The starting design was a 116-residue nanobody with no reliably modelled position on its target, a short-chain dehydrogenase from Pseudomonadota. All structures and binding outcomes here were computed, and none was measured experimentally.

Target: MNHSFSSKVAIVTGGGSGIGKEVAARLVEAGAKVVISGRDEAKLHQAAADIDPSGAHVRYHAGDIAKPATATALVERATQDFGGVDILINNAGVFRGGFKPKCNGG

Starting nanobody: QVQLQESGGGLVQPGGSLRLSCAASGDVGSIIMVGWYRQSPGKQRELVATILKSGTTNHVYSVKGRFTISRENAKNAWYLQMNSLKPEDTGVYYCHAITEGLVESWGQGTQVTVSS

Numbering is sequential along each chain, not an antibody scheme. Each mutant was compared with the parent sequence, meaning the best design up to that point.

## Mutant 1

I32R+T50I+L52E ranked lower than the parent sequence. It put charges in place of hydrophobic residues in CDR1 and CDR2 and removed a CDR2 hydroxyl. Neither design docked convincingly, so contacts could not explain the drop.

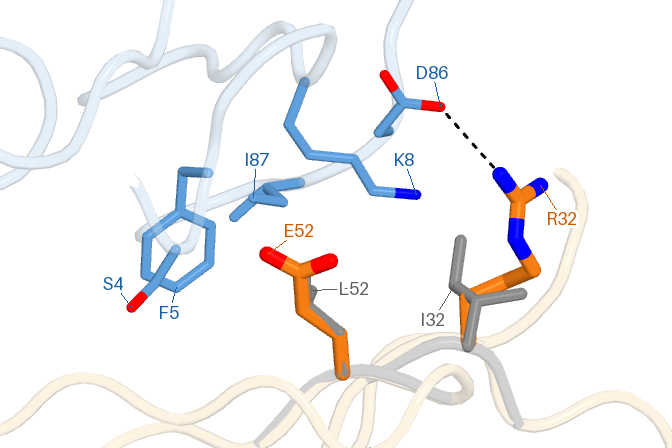
L52E and I32R near target Phe5, Lys8 and Asp86, with the old binder overlaid on the new pose (old side chains gray, new orange, target blue). Throughout, dashed lines are the polar contacts of just the one model drawn; the text goes by what most predictions agree on, which may be fewer bonds.

## Mutant 2

M33I+H96F was predicted to bind worse. CDR1 gained a branched side chain and CDR3 traded a polar ring for a nonpolar one, but the pose stayed uncertain.

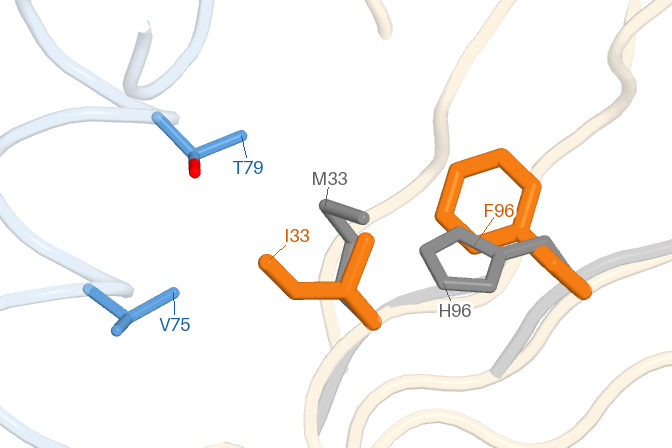
M33I and H96F near target Val75 and Thr79, with the old binder overlaid on the new pose.

## Mutant 3

With I32L alone, predicted affinity was lower. This CDR1 replacement only moved a branch point, and there was no dependable interface to interpret.

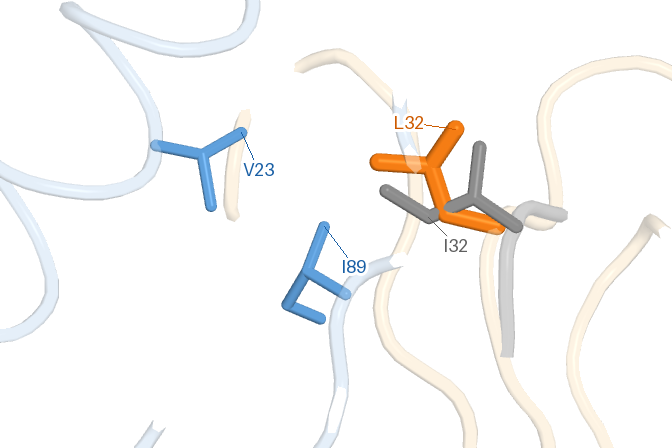
I32L near target Val23 and Ile89, with the old binder overlaid on the new pose.

## Mutant 4

I32L+V34M also ranked lower. Adding a longer, flexible side chain nearby in CDR1 still left the nanobody without a settled position.

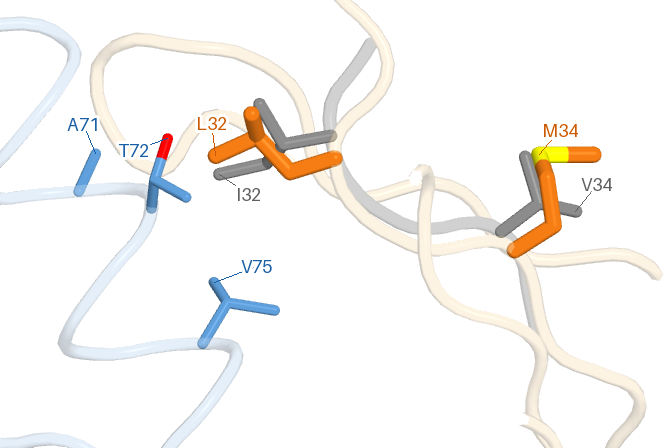
I32L and V34M near target Ala71, Thr72 and Val75.

## Mutant 5

T50L+L102I was predicted to bind worse. Position 50 in CDR2 became larger and greasier, and position 102 in CDR3 changed shape. Docking remained ambiguous, leaving the cause unknown.

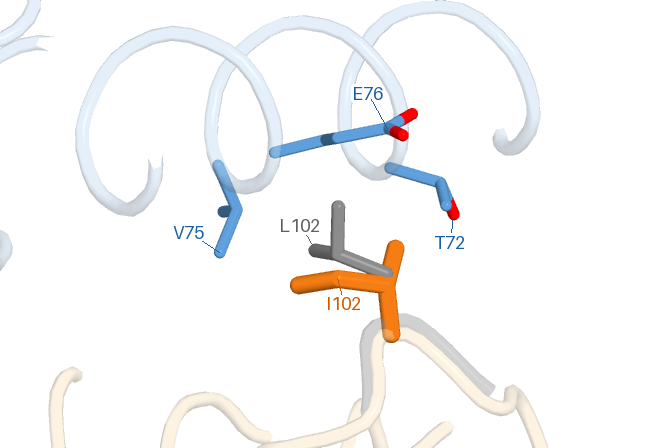
L102I near target Thr72, Val75 and Glu76, with the old binder overlaid on the new pose.

## Mutant 6

L52P+I98S ranked lower. Proline restricts the CDR2 backbone and serine removes hydrophobic bulk from CDR3, but without a credible pose neither could be blamed.

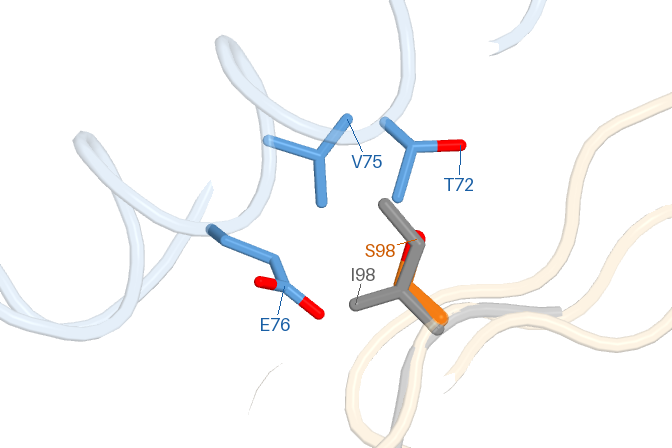
I98S near target Thr72, Val75 and Glu76, with the old binder overlaid on the new pose.

## Mutant 7

L102M+E104L was predicted to bind better and became the parent sequence. A well-defined pose appeared, with CDR3 Met102 nestled among target Ile11, Ile65, Ala71 and Leu88, and binder Leu104 also against Leu88.

Flexible methionine plausibly fitted this hydrophobic patch between strands and helix, while leucine spared it a neighbouring charge. The two replacements arrived together, so their shares were unknown.

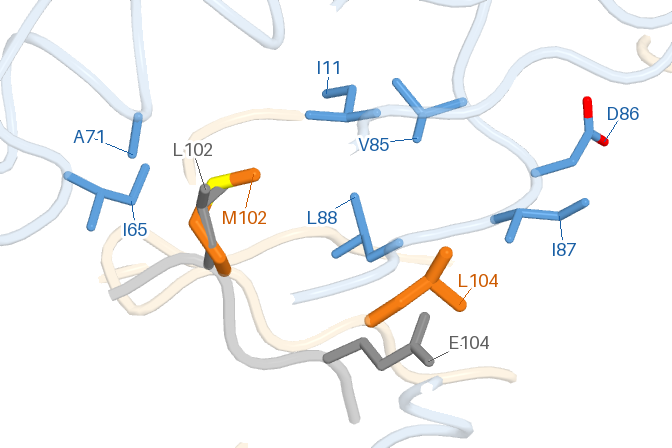
L102M and E104L with target Ile11, Ile65, Ala71 and Leu88.

## Mutant 8

L52I+L104M ranked about the same and was not kept. In CDR2, Ile52 met target Glu76 and Thr79 just as leucine had. Met104 extended beyond target Leu88 to Val85, Asp86 and Ile87. Binder Ile32 picked up target Thr72, while binder Leu47 lost Gly83. Touching more of the target brought no net predicted gain.

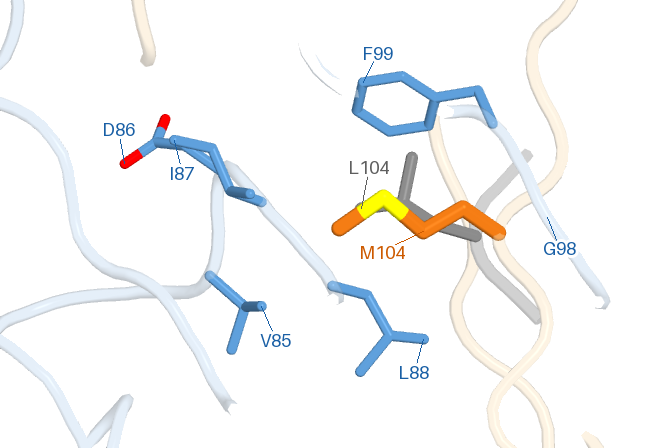
L104M beside target Val85, Asp86, Ile87 and Leu88.

## Mutant 9

N58Y raised predicted affinity and was carried forward. CDR2 Asn58 had only grazed target Thr79, whereas tyrosine lay against Gly83 in the loop after the helix. Binder Thr50 gained a hydrogen bond to that glycine's backbone, although binder Ile98 left target Leu88. Glycine leaves its backbone exposed, which probably suited a flat ring.

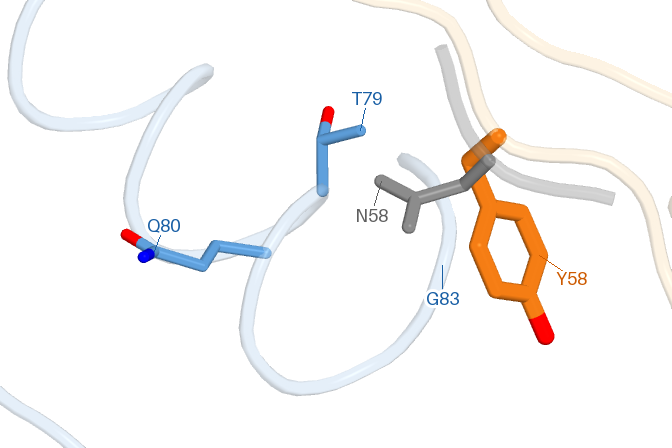
N58Y near target Thr79, Gln80 and Gly83.

## Mutant 10

L52F+V103S ranked lower. Leu52 had touched target Glu76 and Thr79, while Phe52 covered Val75 and Glu76. In CDR3, Val103 had rested on target Arg96, but serine only brushed Leu88.

Binder Gln44 gained a hydrogen bond to target Ser7, yet binder Met33 lost Val85, and Tyr37 lost its packing and hydrogen bond with target Asp86. The losses may have outweighed the gains.

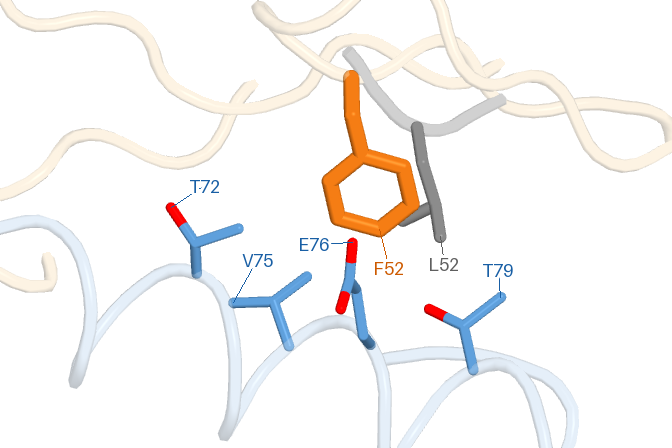
L52F beside target Thr72, Val75, Glu76 and Thr79.

## Mutant 11

M33Q+L52F+V103S was predicted to bind better, and all three replacements were kept. Phe52 and Ser103 sat as in the previous mutant, and the Tyr37 link to target Asp86 was again lost. CDR1 Met33 had touched target Val75, Gly84 and Val85, while glutamine kept only Val75. Binder Gln44 hydrogen-bonded to target Ser6 and Ser7, Ile98 regained target Leu88, and Ile32 left target Val75.

Only M33Q separated this mutant from the previous one, so it made the difference in this background. Perhaps glutamine better accommodated the interface formed with Phe52 and Ser103.

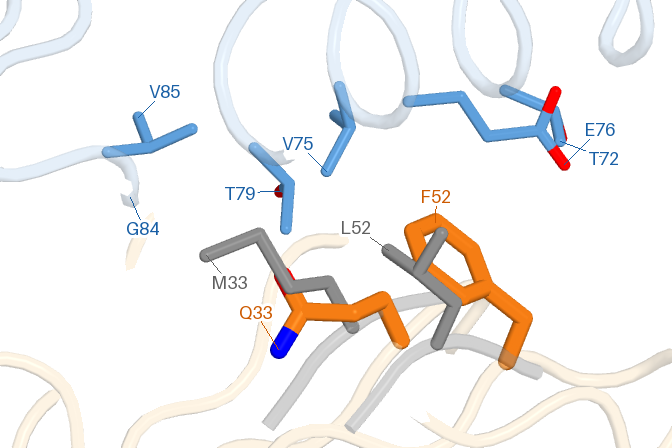
L52F and M33Q with target Val75, Glu76, Thr79, Gly84 and Val85.

## Mutant 12

I32L lowered predicted affinity. Both isoleucine and leucine touched target Ala71, so contacts did not explain it. Since the same replacement had also ranked lower in the starting design, isoleucine's branching may have suited CDR1 itself.

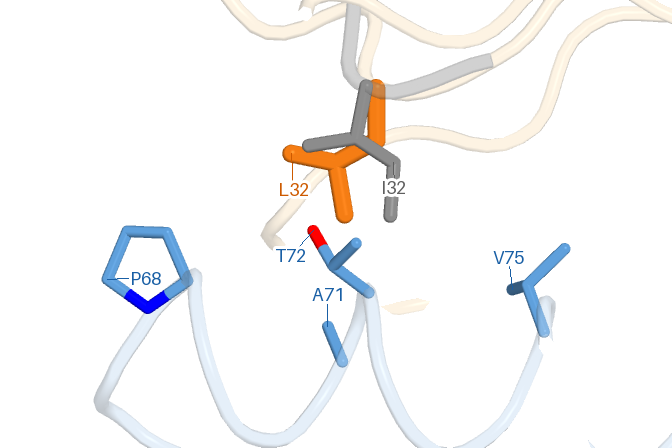
I32L near target Pro68, Ala71, Thr72 and Val75.

## Mutant 13

I98L+L104K ranked far lower, and the pose became unreliable. CDR3 Ile98 had lain against target Val75, Val85 and Leu88, and Leu104 against Val85 and Leu88. Lysine's charge on this greasy surface was a likely culprit, though reshaping position 98 could also have hurt.

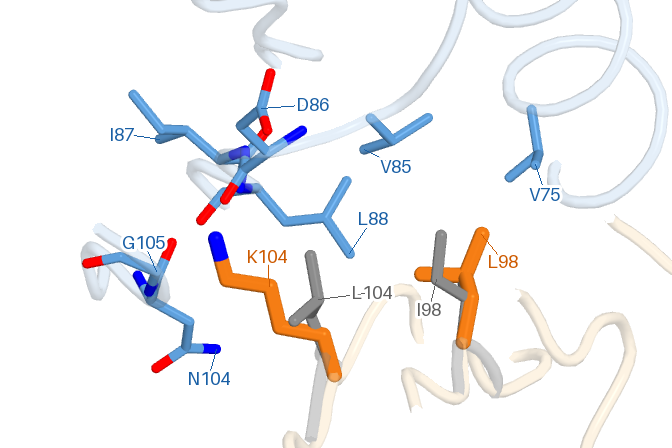
L104K and I98L near target Val75, Val85 and Leu88, with the mutant overlaid on the earlier pose.

## Mutant 14

T50S+E100D was predicted to bind better and became the parent sequence. Both side chains shrank but kept their partners: Ser50 in CDR2 skimmed target Thr79, and Asp100 in CDR3 touched Pro68.

Elsewhere, binder Gln33 gained a hydrogen bond to target Thr79, Ile32 regained Val75, and Leu47 reached Gly84. Binder Gln44 lost its bond to the target's Ser6 backbone, and Ile98 lost Leu88. The smaller residues may have let the nanobody settle against the helix, but neither was tested alone.

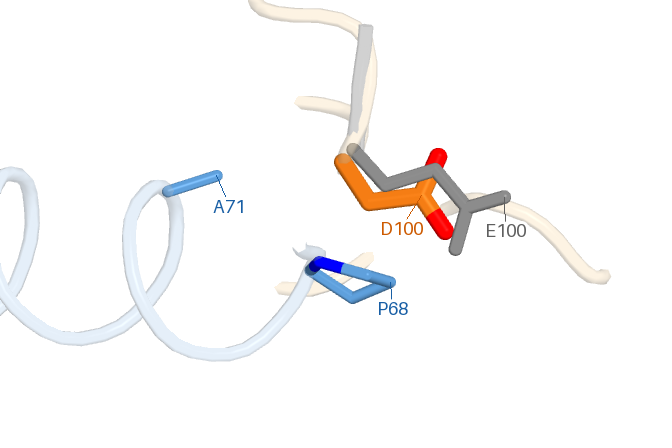
E100D near target Pro68 and Ala71.

## Mutant 15

Predicted affinity was far lower with F52L. Position 52 went from target Val75 and Glu76 back to Glu76 and Thr79, and binder Leu47 lost Gly84. Binder Tyr37 recovered its packing and hydrogen bond with target Asp86, and the Arg45 backbone bonded to target Lys8, but these did not compensate.

This single reversal showed that Phe52 mattered in this background, probably by covering Val75, even though it had first appeared in a lower-ranked mutant.

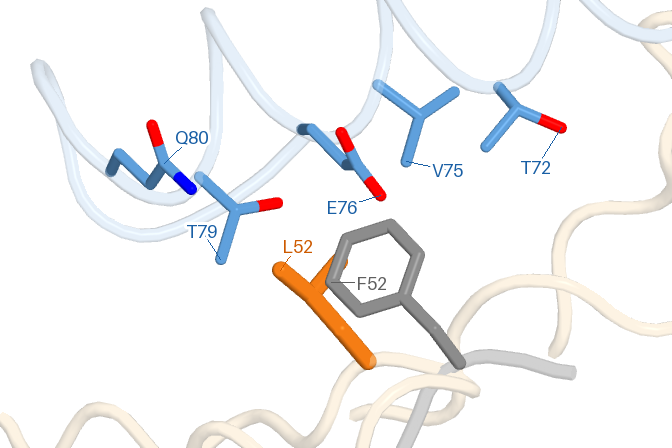
F52L beside target Val75, Glu76 and Thr79.

## Mutant 16

S50L was predicted to bind far worse. Serine had made only glancing contact with target Thr79, yet with leucine no trustworthy pose remained. The position probably lacked room for a bulky hydrophobic group, consistent with the earlier mutants carrying Ile50 or Leu50, although those had other replacements too.

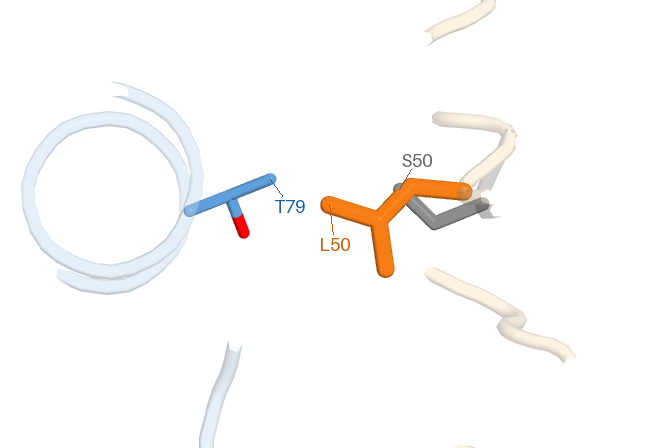
S50L near target Thr79, with the mutant overlaid on the earlier pose.

## The best design and what the target wants

Mutant 14 was the overall best, ranking far higher than the start and with a confidently predicted interface. It carried M33Q+T50S+L52F+N58Y+E100D+L102M+V103S+E104L.

Final nanobody: QVQLQESGGGLVQPGGSLRLSCAASGDVGSIIQVGWYRQSPGKQRELVASIFKSGTTYHVYSVKGRFTISRENAKNAWYLQMNSLKPEDTGVYYCHAITDGMSLSWGQGTQVTVSS

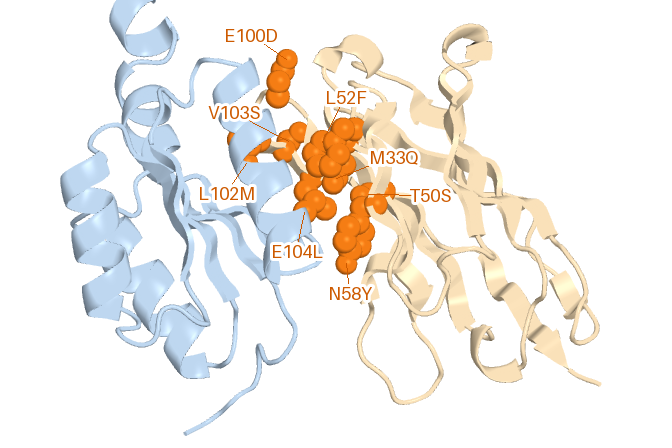
The whole final complex, with the target pale blue, the binder pale orange and side chains that differ from the start as orange spheres.

The predictions favored a hydrophobic CDR3 on the target's strands and neighbouring helix. Binder Met102 sat among target Ile11, Ile65, Ala71 and Leu88, with a backbone hydrogen bond to Asn90. Binder Ile98 covered Val75 and Val85, and position 104 met Leu88, where leucine or methionine appeared suitable.

Along the target helix, they favored isoleucine at binder position 32 against Ala71 and Val75, phenylalanine at 52 over Val75 and Glu76, and glutamine at 33, hydrogen-bonded to Thr79. Tyrosine was preferred at 58, where it ended up against Thr79. Small polar residues appeared to suit positions 50 and 100.

On the following target loop, binder Leu47 lay over Gly83 and Gly84, while Tyr37 and His96 hydrogen-bonded to the Val85 backbone. Binder Arg45 sat near target Lys8, a possible repulsion that was never tested.

The predictions argued against leucine at binder positions 32 and 50, against giving up Phe52 in the final interface, and, less certainly, against a charge at 104.